User: The target is shikimate kinase from Corynebacterium diphtheriae: MSGRVRPIVVLVGPPGSGKTTIGRRLANALNTSVVDSDVLIEQLQGKPCGVVFAELGEPNFRDLEAEVIDFALTTAGVVSLGGGAVTTESVRQKLRAQIVVWVDVSAAEGVRRTAVENSRPLLDTTNPLERYSELLAQRRDFYKEVADYRAHTDGRSPQQIVADILGFLETLR

The starting design is a 66-residue minibinder: HESPEERAARKKAREVAKAVVKSDLKEYSSPDGVYALRLKSGGVIVTVGKFVFVFTREEAEELRKQ

Here is the predicted structure of the unmutated complex.
Amino acid sequence: MSGRVRPIVVLVGPPGSGKTTIGRRLANALNTSVVDSDVLIEQLQGKPCGVVFAELGEPNFRDLEAEVIDFALTTAGVVSLGGGAVTTESVRQKLRAQIVVWVDVSAAEGVRRTAVENSRPLLDTTNPLERYSELLAQRRDFYKEVADYRAHTDGRSPQQIVADILGFLETLR
Amino acid sequence: HESPEERAARKKAREVAKAVVKSDLKEYSSPDGVYALRLKSGGVIVTVGKFVFVFTREEAEELRKQ
């Protein structure tokens, strides 16, 4: 039997939740590496993820993403998934065999952390909080479905959150 | 600033990626823990120990020519 290497933990959660920072700190504490699916996509395509998404369109992006996640789930460290990865059923099925932590954030805090920039077009009546809340509401059930532990980040330092996740991992032996 | 260990791993990853591309394999796995996957888009990802290396489609095509 070939034993496949698998991650210590997989991080999911919306943009602005702090997954990248928490993942890096967690990997340091576990003396291991972090593999980020968005980073792998950027490295494979030679472009920022937003550009890749725009060029491929969502269906093709999700196919590429699922393939990259198949690879990421064979690595031995901390794996961080893009915020929309859980919308893909095949990804959710594979996550059932993994230890998954949902790094969560409120809509208000998530919007602030992702701090929007860019020039405002004539449609600047778009409410970033409302749009982020819709995105979170659409994905919340998926995060809940796959997660073994929820790390709520509002009002807490990355150090506190990492400590909580390490405590959770210890309960699994 | 790449460690000697990482440099050795990169050399191994490049050789594995080349072999995968030249042999048209979808994936490669070895008993010593090297793993490679060739994506439909043409890129290759290789794990050597704790290190992960990515070769774009263009880089993979260049490896095929060598």

Where do they meet?

Expert: The binder's strands lie against target helices bearing Q43, L44, E67, F71 and T74. All structures and effects on binding here are computed predictions, not measurements.

User: Binder L39, on strand 2, contacts target L44 and E67. Is binding gained or reduced with L39K?

Expert: Predicted binding is sharply reduced, and the binder cannot be placed reliably. Charged lysine probably suits target L44 poorly.

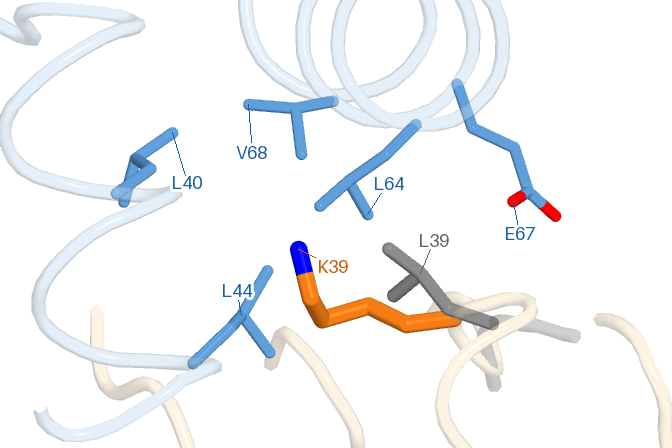
L39K overlaid on the earlier pose, with the old side chain gray, the new one orange, and target L40, L44, L64, E67 and V68 blue. Only one of the repeated predictions is pictured each time, with dashes for its possible hydrogen bonds; the discussion ignores those that don't recur across predictions.

User: Binder V54, on strand 4, rests against target Q43 and L44. How does V54I compare with the starting design?

Expert: It probably underperforms by a wide margin. No dependable binding arrangement emerges, perhaps because the extra carbon lacks room.

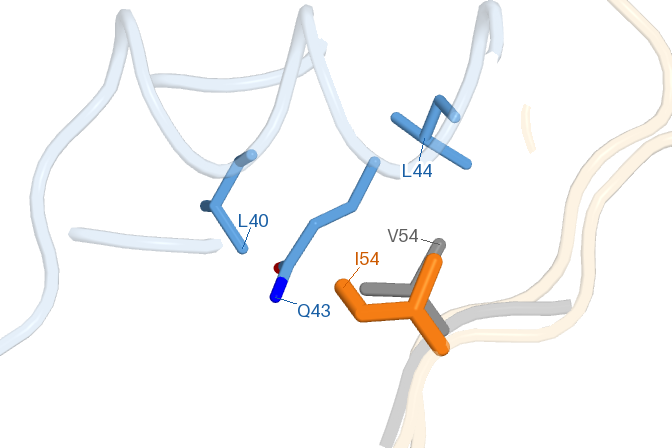
V54I beside target L40, Q43 and L44.

User: Binder R38, on strand 2, has no lasting target contact. Is R38E an upgrade or a downgrade?

Expert: A predicted downgrade. Glutamate finds no stable partner either, and binder V52 loses contact with target F71, so the charge reversal may act indirectly.

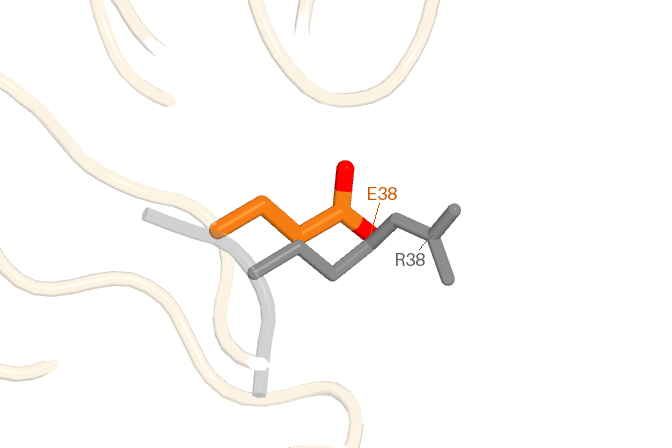
R38E, with no target residue close enough to draw.

User: Binder V46, on strand 3, grazes target F71. V46I: good idea or bad idea?

Expert: Good idea; predicted affinity rises, making this the best design so far. Isoleucine still only grazes F71, and binder E27 loses its salt bridge to target R4, so the contacts don't explain the gain.

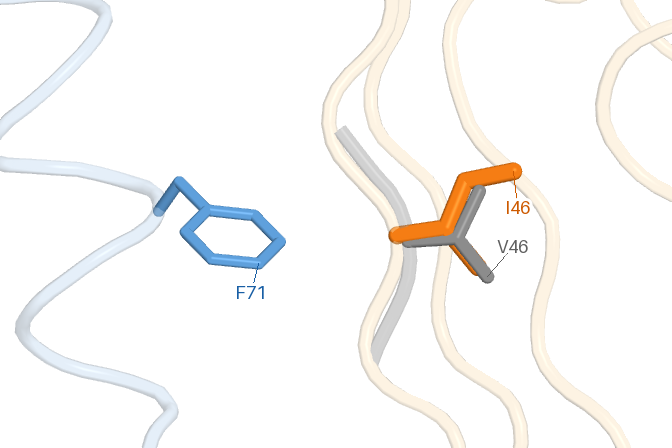
V46I near target F71.

User: Binder F55, on strand 4, just brushes target L44. How would F55Y change the interaction?

Expert: It is expected to weaken it greatly. Tyrosine makes the same faint contact, leaving the cause unclear.

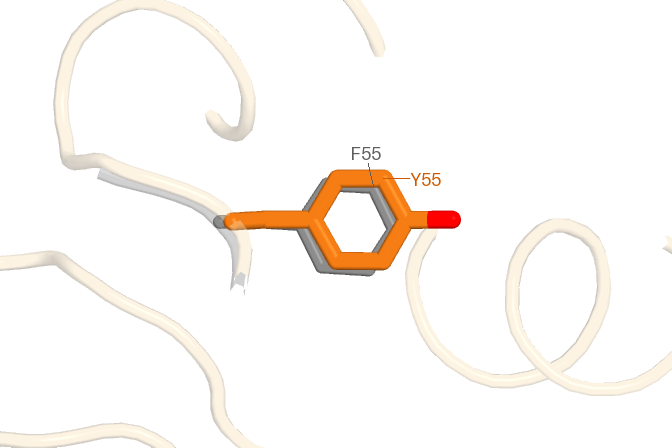
F55Y, with no target residue within drawing range.

User: Binder V44, on strand 3, hardly reaches target L44. Is binding gained or reduced with V44L?

Expert: Greatly reduced, in the prediction. The contact stays marginal; possibly leucine supports the strand less well than beta-branched valine.

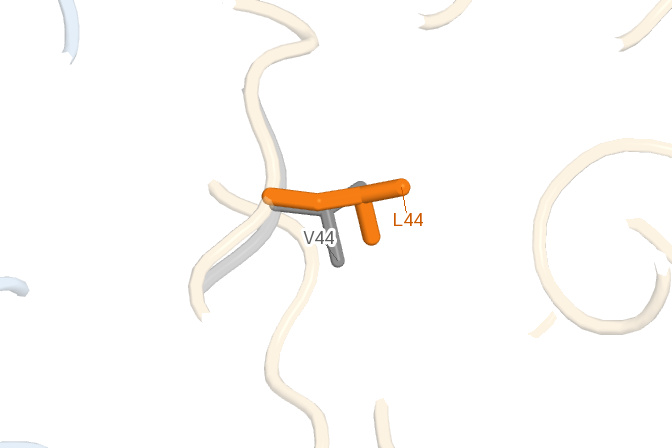
V44L on the binder, with no target residue in view.

User: Back to binder V54, against target Q43 and L44. Evaluate V54Y against the best design so far.

Expert: It probably falls far short, and its placement on the target is uncertain. Together with the isoleucine result, this suggests a spot too tight for anything larger than valine.

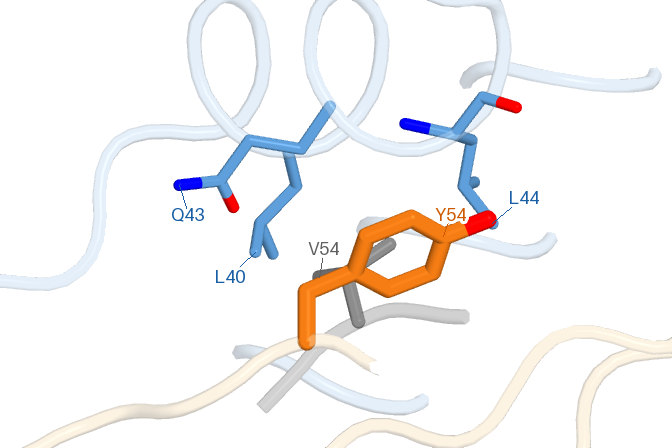
V54Y beside target L40, Q43 and L44.

User: Binder F55 skims target L44. Is F55M an upgrade or a downgrade?

Expert: A large predicted downgrade. Methionine also skims L44, while binder T47 settles against target F71 and binder Y35 loses target T74. Both replacements at 55 may disturb how phenylalanine supports the binder's fold.

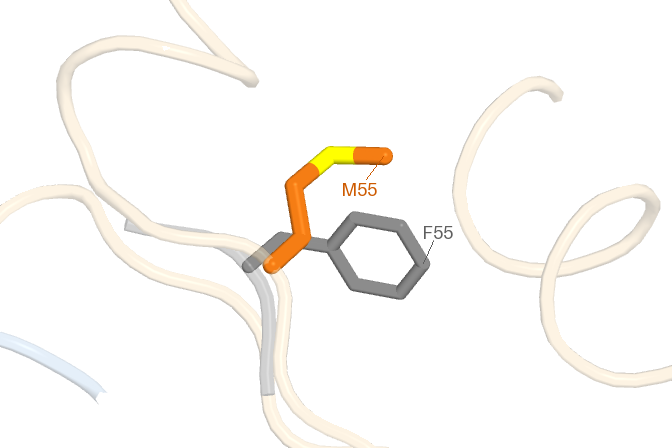
F55M, with no target residue near enough to show.

User: Binder T47, on strand 3, lightly touches target F71 and T75. T47R: good idea or bad idea?

Expert: Good idea; modelled affinity rises, and the mutation is kept alongside V46I. Arginine lies against F71 and T75 and hydrogen-bonds to the backbone of target T74. Its length probably supplies both packing surface and reach for its polar tip.

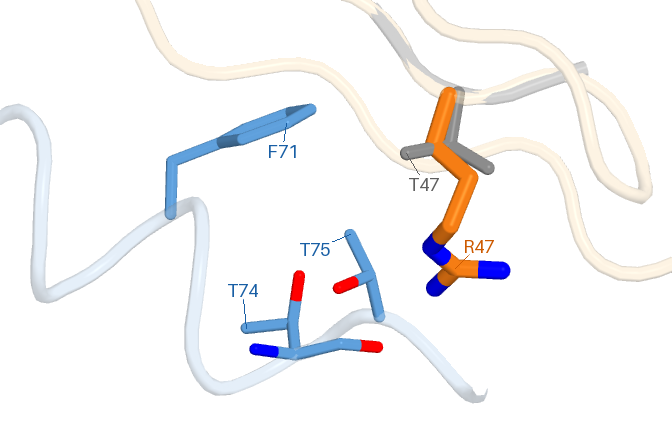
T47R with target F71, T74 and T75.

User: Binder I45, on strand 3, now contacts target L40, L44 and F71. How would I45L change the interaction?

Expert: It is predicted to strengthen it, so I45L joins the best design so far. Leucine keeps target L44 and F71 and trades L40 for V68. Branching farther from the backbone may fit this hydrophobic patch better.

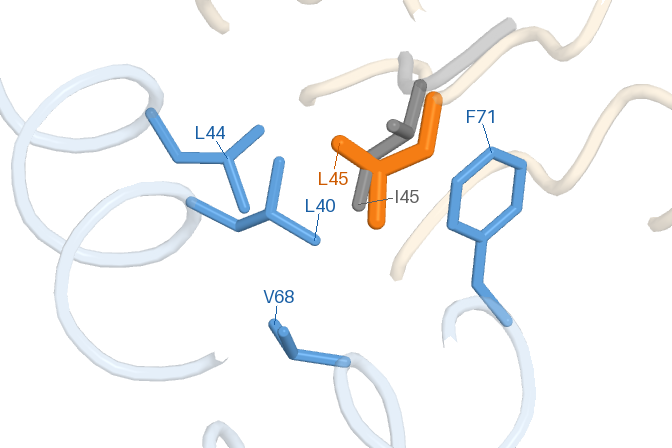
I45L among target L40, L44, V68 and F71.

User: Binder L39 still meets target L44 and E67. Is binding gained or reduced with L39D?

Expert: Computed binding is reduced. Aspartate touches target L44 and L64 but sits near E67, where like charges probably repel. A new hydrogen bond from binder S41 to target Q45 and contact between binder L45 and target L40 don't compensate.

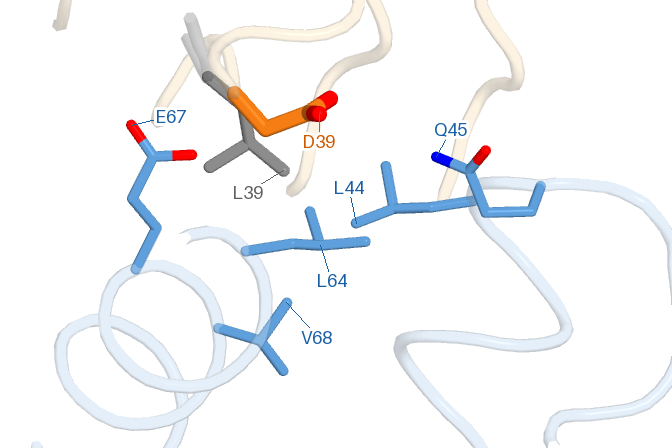
L39D with target L44, Q45, L64, E67 and V68.

User: Binder I46 grazes target F71. Evaluate the reversion I46V against the best design so far.

Expert: It probably matches it, with the same glancing contact. Isoleucine's earlier advantage isn't apparent in this background, though I46 stays.

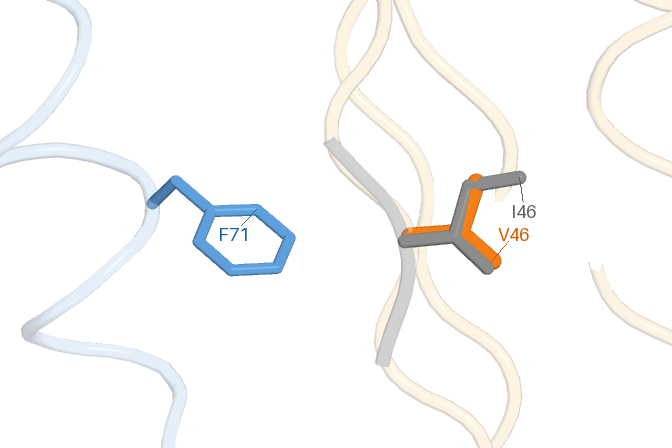
I46V near target F71.

User: Binder L37, on strand 2, leans on target F71. Is L37K an upgrade or a downgrade?

Expert: Neither; a predicted sideways move, so L37 stays. Lysine keeps F71, reaches target E67 and forms a salt bridge with target D70. Those gains may just offset the cost of partly burying a charge.

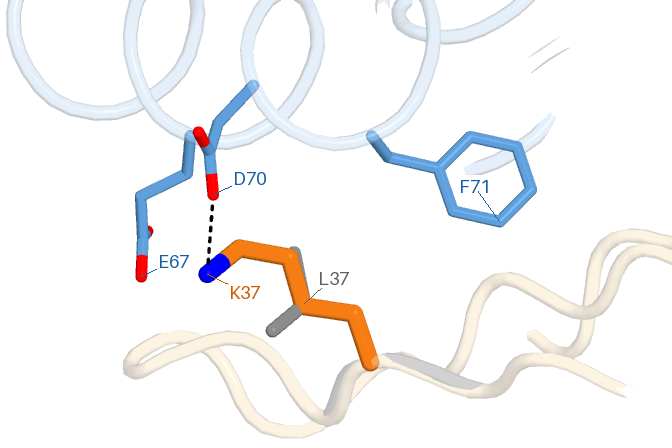
L37K with target E67, D70 and F71.

User: Again binder I46, at the fringe of target F71. I46Y: good idea or bad idea?

Expert: Bad idea; predicted binding drops. Tyrosine engages F71 no more closely, and its ring may be harder to accommodate than valine or isoleucine.

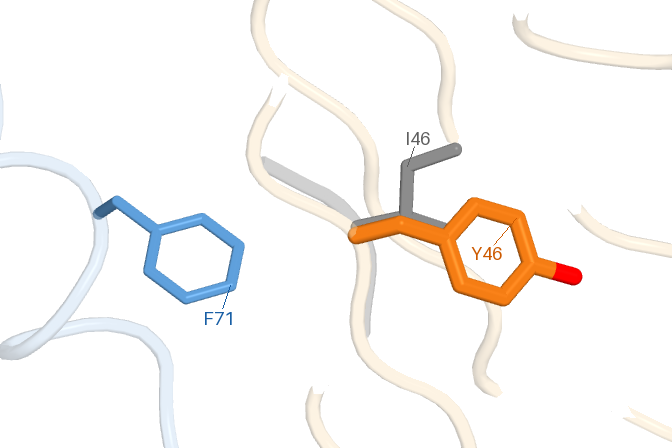
I46Y near target F71.

User: With binder L39 against target L44 and E67, how would L39Y change the interaction?

Expert: It is expected to weaken it severely. Tyrosine contacts target L44, L64, E67 and V68, hydrogen-bonding to the backbone of the last two. However, binder K40 loses its packing and backbone hydrogen bond with E67, and binder R47 loses target V5. The ring probably displaces more useful contacts than it adds.

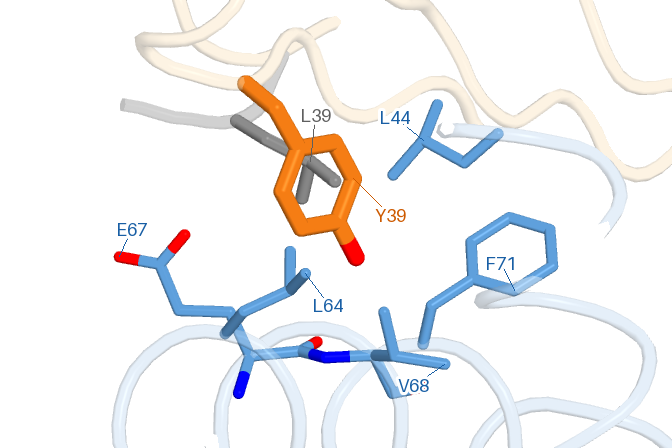
L39Y among target L44, L64, E67, V68 and F71.

User: Binder V52, on strand 4, sits against target F71. Is binding gained or reduced with V52Y?

Expert: Reduced, as modelled. Tyrosine keeps F71 and adds target V35 and L40, but binder R47 loses target V5. The added bulk may shift how the binder sits.

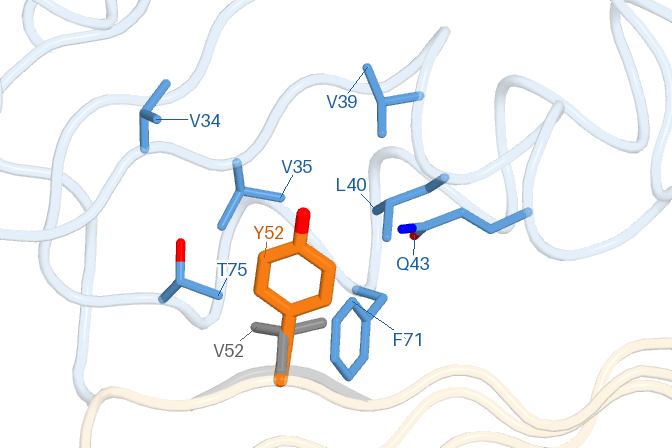
V52Y with target V34, V35, V39, L40, Q43, F71 and T75.

User: Which design is best overall?

Expert: I45L/V46I/T47R, which has a confidently modelled interface and is predicted to bind far better than the start: HESPEERAARKKAREVAKAVVKSDLKEYSSPDGVYALRLKSGGVLIRVGKFVFVFTREEAEELRKQ

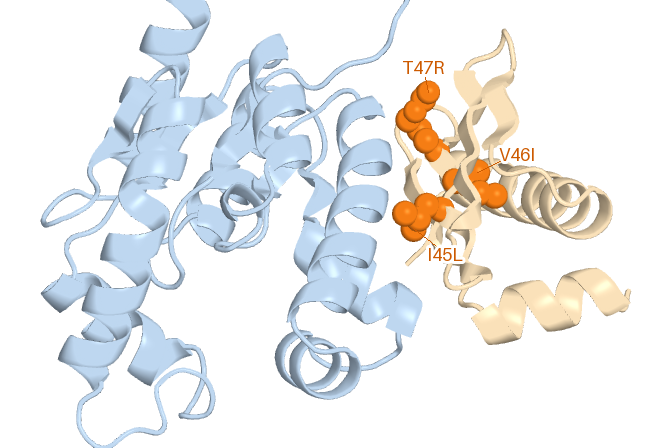
The final complex, with the target pale blue, the binder pale orange and the I45L/V46I/T47R side chains as orange spheres.

User: What does this target want from a binder?

Expert: The predictions favor a hydrophobic sheet face over target L44 and F71. On the binder, that means leucine at 39 and 45 and compact valine at 52 and 54, with Y35 and L37 covering target F71 and T56 touching target L44. Lysine is tolerated at 37. Hydrogen bonds add to this packing, from binder R47 to the backbone of target T74 and from the backbone of binder K40 to target E67.

They also favor keeping binder R38, V44 and F55, with isoleucine or valine at 46, although these make little target contact. They disfavor either charge at 39, larger side chains at 54, and tyrosine at 39, 46 or 52, even where it adds contacts.